Scientist: The target is a cyclophilin-like fold protein from Furfurilactobacillus, possibly a single domain of it: MLIMLSDTLTGSANQQSSNSNIVVQIGRQRFKATLNDSVAARNLQRKLPMSVKFCNSPGFEEKIADLKQPLRISGMTAGGNPDVGSIAYWSPDQRLVFYWGNVGYYQGIHIIGHFDGNKFRKTVQHLGPKQTVTIRATK

The starting binder is a nanobody, numbered sequentially along its chain: DVQLVESGGGLVQPGGSLRLSCAASESISKIVMIAWYRQGPGEQRELVAVIFIDGSIKYADSVKGRFTISRDNAKNMVYLLMSNLRPEDTAVYYCNRYFRPPWGQGTQVTVSS

Co-folded model of the target and the binder:
């Protein structure tokens, strides 16, 4: 069956075409996360590894970082309702967003992944202004 | 980039009212969110109110029931109507596209008996 040959060739692609595991490094701590299969998540995956500077977002339980280049959002919904641990793209300002609390639905939020487990929360909540975060793919 | 210019601040007694204006240099009809922030002496800038393109609004707990944010897309204006003002509302008020530099000069609001 041609599908079985595709399984051999798509073994690595299945991780990239379905979900992709990443590591978010904040200082000396490393946190696992999973990117979903959205167009924005795949676009981000192809740009890894990256280092981005996060800053405060007064009034919202989130941390934001400007991306150098926009992510593609074609075919994605107009907004999203992130939960604690969501990783998203804020398309109006081309920002990567980590949610450490609930913020509700907003147009412009595109959910692209999630931290694995809950160990990220206190570290993300206390990210200092302009703190550099490194994001890399796992094999 | 859209430039936002604040005006309408002043000196007012406790319990008084002021309306702040935020004039945009370009059309705001496609801007997803515009917010008012304030910064008191020696304090960090804090969110006061935000209005989204779909008309939804968020207020800081300290101003709920006293302040009203609105937008007029035809005039490229965002307003903050402040009622029942308190001394702790004293600050420089800024309007901005979701905490995004550069900031305007702001408008001073002073609530003093």
């Amino acid at each position: 069956m041609l599908i079985m040959l595709s399984d051999t060739l798509t073994g690595s692609a299945n991780q990239q075409s379905s979900n992709s595991n990443i590591v978010v490094q904040i200082g000396r701590q490393r946190f696992k996360a999973t990117l979903n299969d959205s167009v924005a998540a795949r676009n981000l995956q192809r740009k890894l590894p990256m280092s981005v500077k996060f800053c405060n977002s007064p009034g919202f339980e989130e941390k934001i970082a400007d991306l150098k280049q926009p992510l593609r959002i074609s075919g994605m919904t107009a907004g999203g309702n992130p939960d604690v641990g969501s990783i998203a793209y804020w398309s109006p300002d081309q920002r990567l967003v980590f949610y450490w609390g609930n913020v509700g639905y907003y147009q412009g939020i595109h959910i692209i992944g999630h931290f694995d487990g809950n160990k990220f929360r206190k570290t993300v909540q206390h990210l200092g202004p302009k703190q550099t975060v490194t994001i890399r793919a796992t094999k | 980039d859209v430039q936002l210019v604040e005006s309408g601040g002043g000196l007012v007694q406790p319990g008084g009212s002021l309306r702040l204006s935020c004039a945009a240099s370009e059309s705001i009809s496609k801007i997803v969110m515009i917010a008012w922030y304030r910064q008191g002496p020696g304090e960090q800038r804090e969110l006061v109110a935000v209005i989204f393109i779909d008309g939804s609004i968020k207020y800081a707990d300290s101003v709920k029931g006293r302040f009203t944010i609105s937008r007029d897309n035809a005039k490229n204006m965002v307003y903050l109507l402040m009622s029942n003002l308190r001394p702790e509302d004293t600050a420089v008020y800024y309007c901005n596209r979701y905490f995004r530099p550069p900031w305007g000069q702001g408008t001073q609001v002073t609530v003093s008996s």

Where do they meet?

Colleague: The site includes the target's Ser57 to Phe60 loop, strand residues Glu62, Trp90 and Arg95, and loop residues Pro92, Asp93, Tyr106 and Gln107. All structures and binding effects here are computed, and none is measured.

Scientist: What do V50I and I53Q do in the binder's CDR2? Val50 only grazes the target's Phe60, and Ile53 its Gln107.

Colleague: This mutant is predicted to bind much more weakly than the starting design. It has no reliable pose, and such faint original contacts don't explain why. The parent sequence, meaning the best so far, is unchanged.

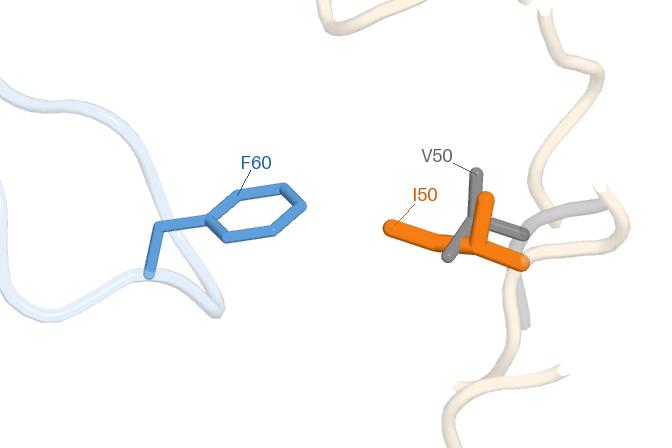
V50I beside the target's Phe60, with the old side chain gray, the new one orange and target residues blue. Throughout, dashed lines are the polar contacts of just the one model drawn; the text counts only contacts that most of the models share.

Scientist: What about Y98T with F99A, in CDR3? Tyr98 hydrogen-bonds to the target's Ser57 and Glu62 and rests against Phe60 and Trp90. Phe99 lies on Pro58, and both make backbone hydrogen bonds to Arg95.

Colleague: Tighter binding is predicted, so both edits enter the parent sequence. Thr98 keeps only the backbone bond, Ala99 just brushes Pro58, and the binder's framework Tyr37 now meets that proline. Removing two rings may let the nanobody settle differently, though this pair can't separate their effects.

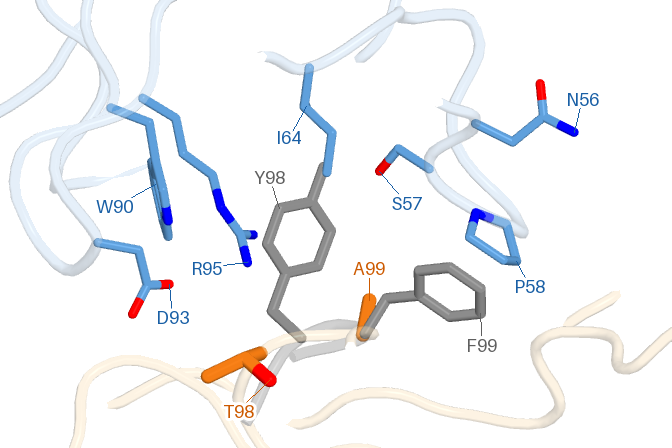
Y98T and F99A with the target's Ser57, Pro58, Trp90 and Arg95.

Scientist: And I53F alone, where the isoleucine skims the target's Gln107?

Colleague: It is predicted to bind more weakly and is dropped. The phenylalanine also hardly reaches Gln107, so the larger side chain adds no contact. The reason for the loss is unclear.

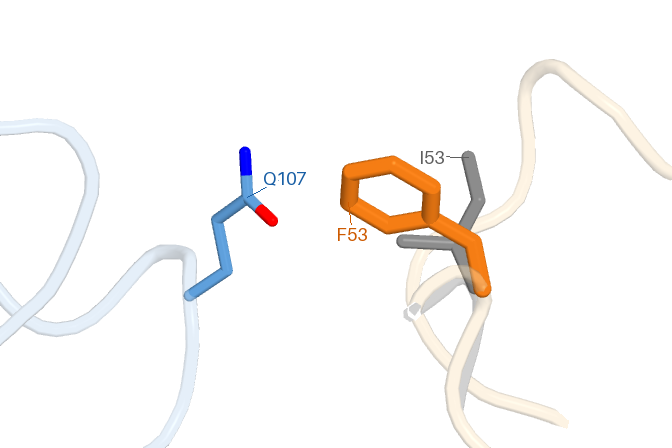
I53F near the target's Gln107.

Scientist: How does D54T with R100Y fare? Asp54 in CDR2 has marginal contact with the target's Gln107. Arg100 in CDR3 now lies against Cys55 and forms a salt bridge with Asp66, close to the like-charged Arg95.

Colleague: The prediction is far weaker binding, and neither edit is kept. No convincing pose emerges. Tyrosine cannot form that salt bridge, which may matter, but the edit at 54 could also contribute.

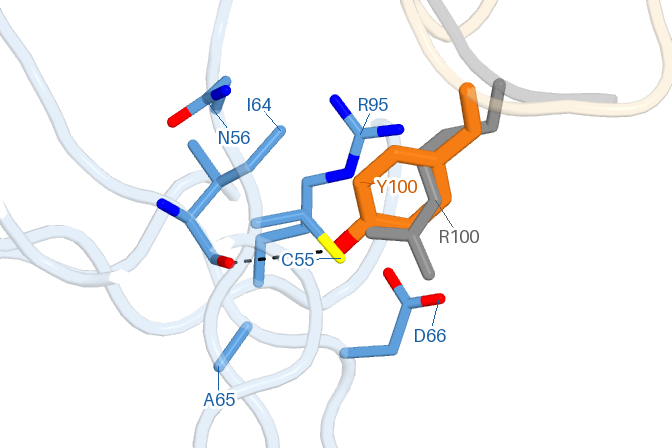
R100Y among the target's Cys55, Asp66 and Arg95.

Scientist: Suppose R100W alone replaces that arginine by the target's Cys55 and Asp66?

Colleague: The mutant is predicted to bind much more weakly, so Arg100 stays. The placement is again uncertain. Tryptophan removes any repulsion from the target's Arg95, but arginine's charge and shape seem to be worth more.

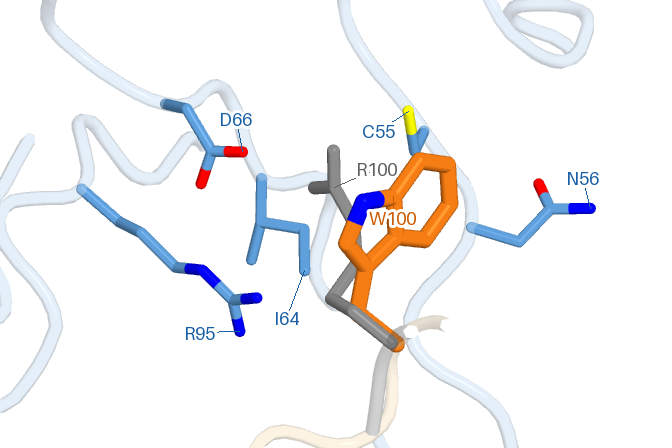
R100W with the target's Cys55, Asp66 and Arg95.

Scientist: What happens with T98Y? The binder's Thr98 has just its backbone bond to the target's Arg95.

Colleague: Predicted binding is far weaker, with no dependable pose, and the edit is discarded. This mutant is the starting design plus F99A, so the earlier gain did not come from the alanine alone. Beside Ala99, threonine suits the position much better than tyrosine.

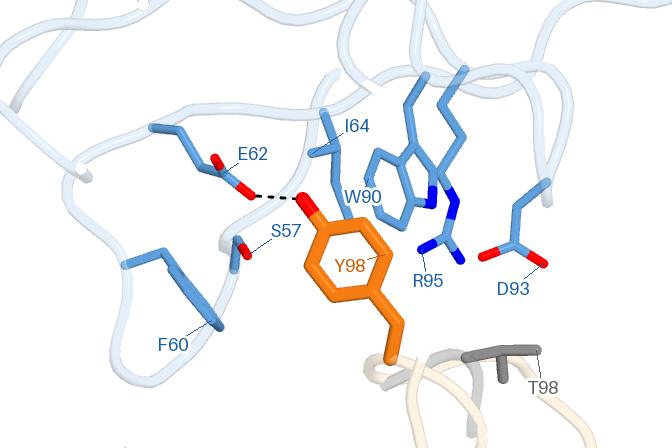
T98Y with the target's Phe60, Glu62, Trp90 and Arg95.

Scientist: Take K58M with R100K. Lys58 in CDR2 hydrogen-bonds to the backbone of the target's Gly59 and leans on Phe60, while Arg100 pairs with Asp66.

Colleague: Together they are predicted to bind much more weakly, and the parent sequence stands. The complex cannot be placed with confidence. Methionine lacks the hydrogen-bond donor, while lysine keeps arginine's charge without its broad guanidinium group. Either could be responsible.

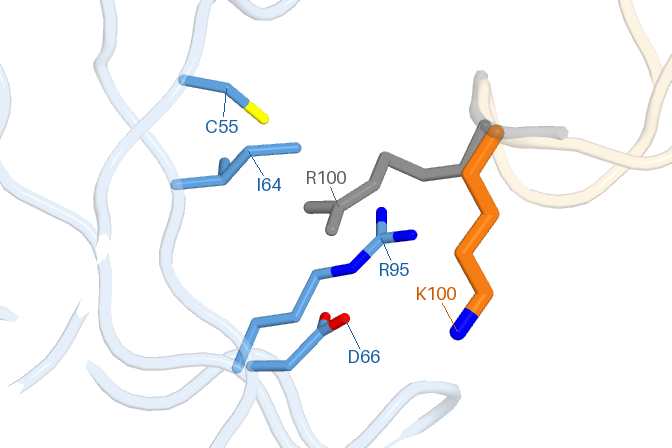
R100K, laid onto the earlier design's pose, with the target's Cys55, Asp66 and Arg95.

Scientist: And D54N with T98Q? Asp54 sits at the fringe of the target's Gln107, and Thr98 bonds through its backbone to Arg95.

Colleague: Far weaker binding is expected, so both are left behind. Without a trustworthy pose, there are no contacts to show what either new amide does.

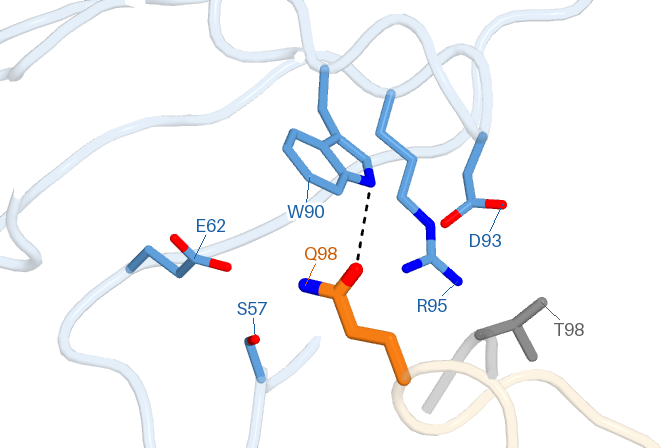
T98Q with the target's Ser57, Glu62, Trp90 and Arg95.

Scientist: What about F52L with T98K? Phe52 in CDR2 rests on the target's Tyr106, and Thr98 still has only that backbone bond.

Colleague: This mutant is predicted to bind much more tightly and becomes the parent sequence. Leu52 keeps the Tyr106 contact. Lys98 retains the backbone bond, lies against Phe60 and Trp90, and forms a salt bridge with Glu62. Lysine plausibly fits because its hydrocarbon stem can cover aromatic rings while its tip reaches the acid, although Leu52 may share the credit.

Elsewhere, the binder's Met33 meets Tyr106, its Leu47 meets Phe60, and its Ala99 gains a backbone bond to Arg95. Arg100 leaves both Asp66 and the like charge of Arg95.

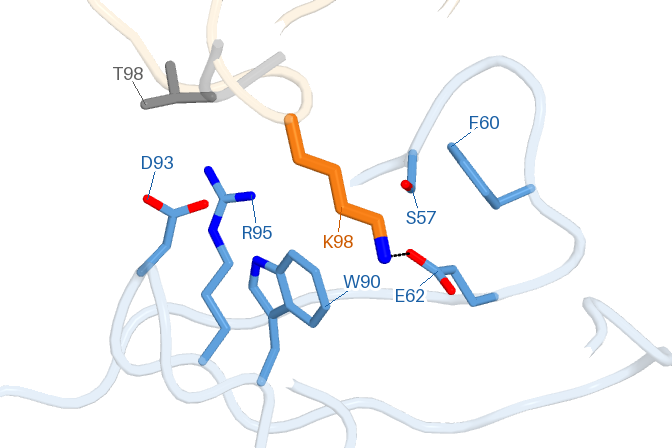
T98K with the target's Phe60, Glu62, Trp90 and Arg95.

Scientist: How about V32Q with R97K? Val32 in CDR1 sits against the target's Pro92, and Arg97 in CDR3 has a salt bridge with Asp93.

Colleague: The pair is predicted to bind far more weakly and is not retained. Yet Gln32 touches Trp90, Pro92 and Gln107, hydrogen-bonding to the Gln107 backbone, and Lys97 keeps the salt bridge. Meanwhile the binder's Lys58 loses its bond to Gly59, and Arg100 returns to Asp66 and Arg95. The local gains may come at the cost of the wider fit.

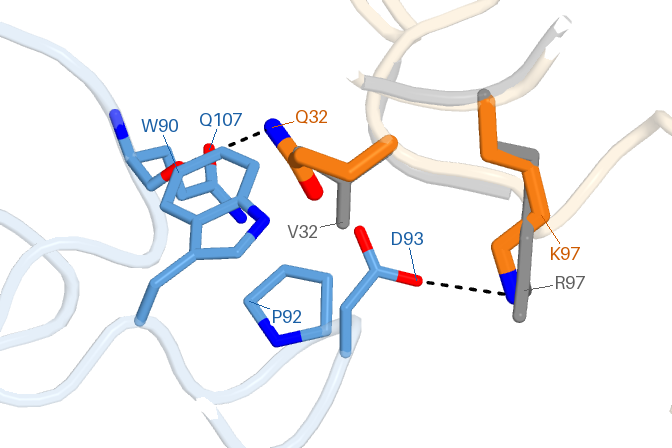
V32Q and R97K with the target's Trp90, Pro92, Asp93 and Gln107.

Scientist: What of L52F with K98S? Leu52 touches the target's Tyr106, and Lys98 spans Phe60, Trp90 and Glu62.

Colleague: Much weaker binding is predicted, so leucine and lysine remain. Phe52 still contacts Tyr106, but Ser98 bonds only to Arg95, and the contacts recently gained by the binder's Met33, Leu47 and Ala99 vanish. Serine is probably too short to replace lysine, though the change at 52 clouds the comparison.

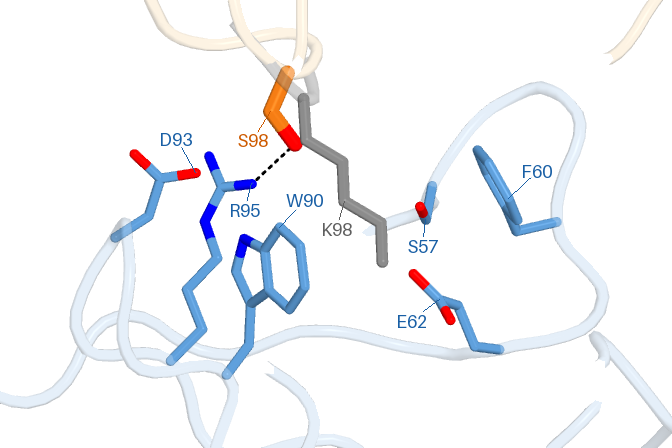
K98S with the target's Phe60, Glu62, Trp90 and Arg95.

Scientist: And A99M with P101I, both in CDR3? Ala99 makes its backbone bond to the target's Arg95, which Pro101 only brushes.

Colleague: These are predicted to bind much more weakly, and neither carries forward. Met99 lies on Pro58 but lacks the backbone bond, and Ile101 finds no stable contact. The binder's Val50 gains Phe60, but Tyr37 loses Pro58 and Arg97 loses its salt bridge with Asp93. The longer residue at 99 may be crowding out Tyr37.

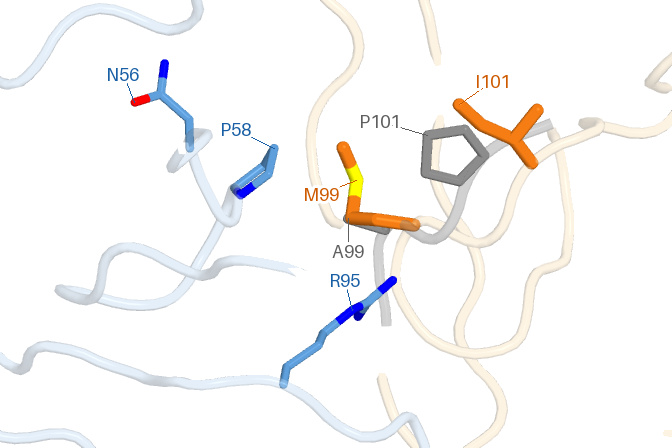
A99M and P101I with the target's Asn56, Pro58 and Arg95.

Scientist: What does V32T with K98I do? Val32 contacts the target's Pro92, and Lys98 has its aromatic contacts and the Glu62 salt bridge.

Colleague: Binding comes out far weaker in the prediction, leaving the parent sequence as it is. Thr32 touches Trp90 and Pro92, and the binder's Val50 meets Phe60, but Ile98 keeps only the backbone bond. A branched hydrophobe apparently supplies neither lysine's reach nor its charge, although Thr32 may also cost something.

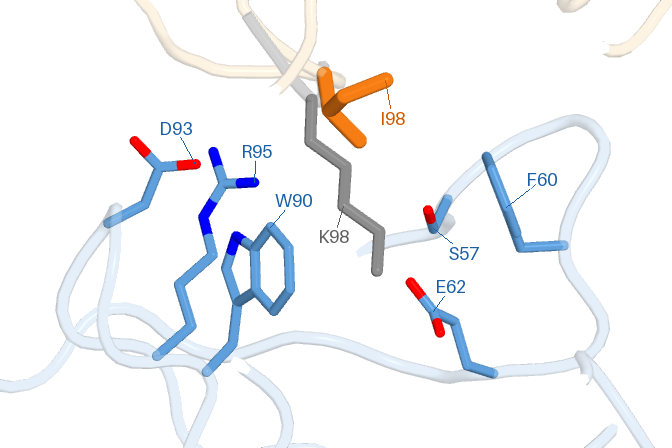
K98I with the target's Phe60, Glu62, Trp90 and Arg95.

Scientist: And P101S by itself, given the proline's faint contact with the target's Arg95?

Colleague: It is predicted to bind more tightly, and serine joins the parent sequence. Ser101 has no lasting contact with the target, so contacts don't explain the gain. Removing proline's backbone constraint might help CDR3 settle, but that is conjecture.

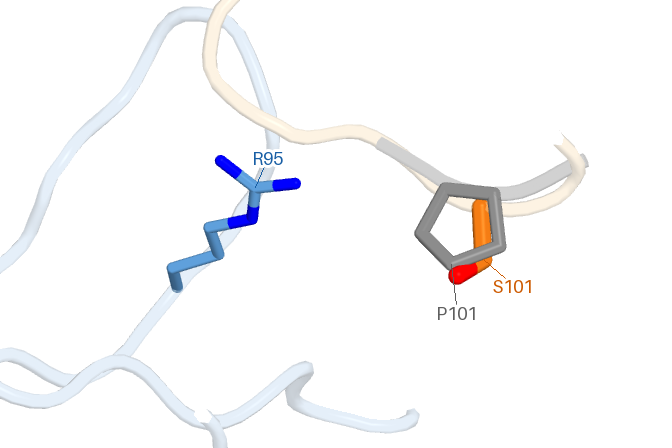
P101S near the target's Arg95.

Scientist: What about A99F, where the alanine has its backbone bond to the target's Arg95?

Colleague: Weaker binding is predicted, so Ala99 stays. Phe99 preserves the bond and covers Pro58, and the binder's Arg100 settles against Asp93. But Tyr37 loses Pro58, as it does with Met99. That suggests a large residue here competes with the framework for the proline.

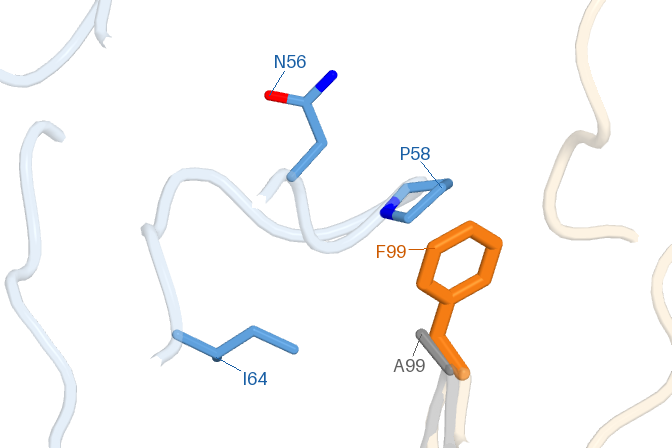
A99F with the target's Asn56, Pro58 and Ile64.

Scientist: How does I53P with K58R turn out? Ile53 grazes the target's Gln107, and Lys58 hydrogen-bonds to the Gly59 backbone.

Colleague: The mutant is predicted to bind much more weakly and is set aside. Pro53 reaches Tyr106, and Arg58 keeps the bond while touching Phe60. However, the binder's Leu47 loses Phe60, and Arg100 moves against the like-charged Arg95. Proline may distort CDR2, or arginine may displace Leu47.

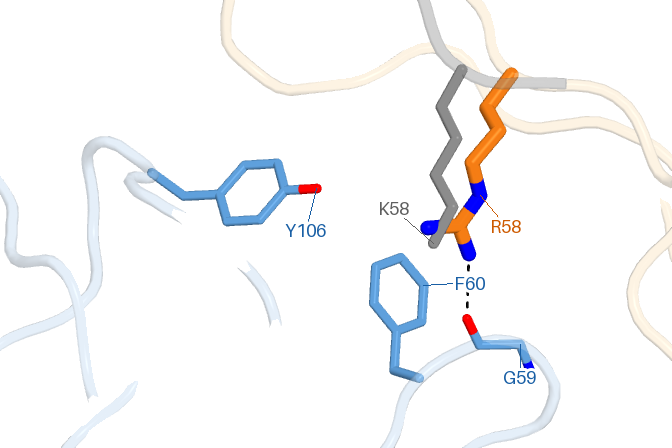
K58R with the target's Gly59, Phe60 and Tyr106.

Scientist: Which design is best overall?

Colleague: The one carrying F52L, Y98K, F99A and P101S. It has a confidently modelled interface and is predicted to bind much more tightly than the starting design.

Its sequence is: DVQLVESGGGLVQPGGSLRLSCAASESISKIVMIAWYRQGPGEQRELVAVILIDGSIKYADSVKGRFTISRDNAKNMVYLLMSNLRPEDTAVYYCNRKARSPWGQGTQVTVSS

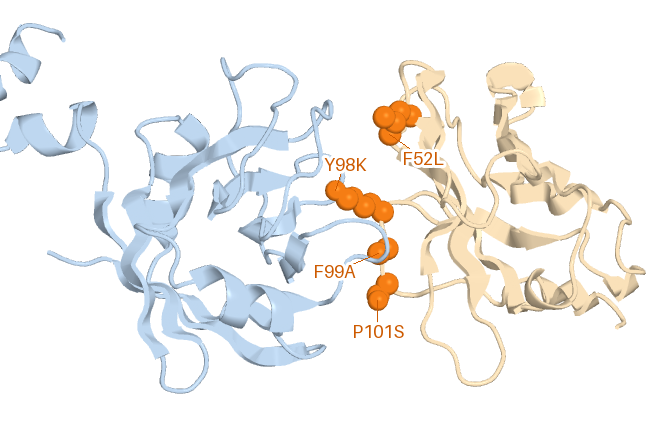
The final complex, with the target pale blue, the binder pale orange and side chains that differ from the start as orange spheres.

Scientist: So what does this target want from a binder?

Colleague: The predictions favor a long, positively charged side chain at binder position 98, lying across the target's Phe60 and Trp90 to reach Glu62. Positions 98 and 99 hold Arg95 through their backbones, and a small residue at 99 leaves Pro58 to the framework's Tyr37. Arginines at 97 and 100 pair with Asp93, and serine is favored over proline at 101.

Around this center, the best design uses hydrophobic side chains: Val32 on the target's Pro92, Met33 on Phe60 and Tyr106, Leu47 on Gly59 and Phe60, and Leu52 on Tyr106. Its Lys58 donates a hydrogen bond to the Gly59 backbone.

The predictions argue against bulk at 99, aromatic residues at 100, phenylalanine at 53, and giving up Lys98, though several of these lessons rest on paired edits. They also warn against adding local contacts that disturb established ones elsewhere.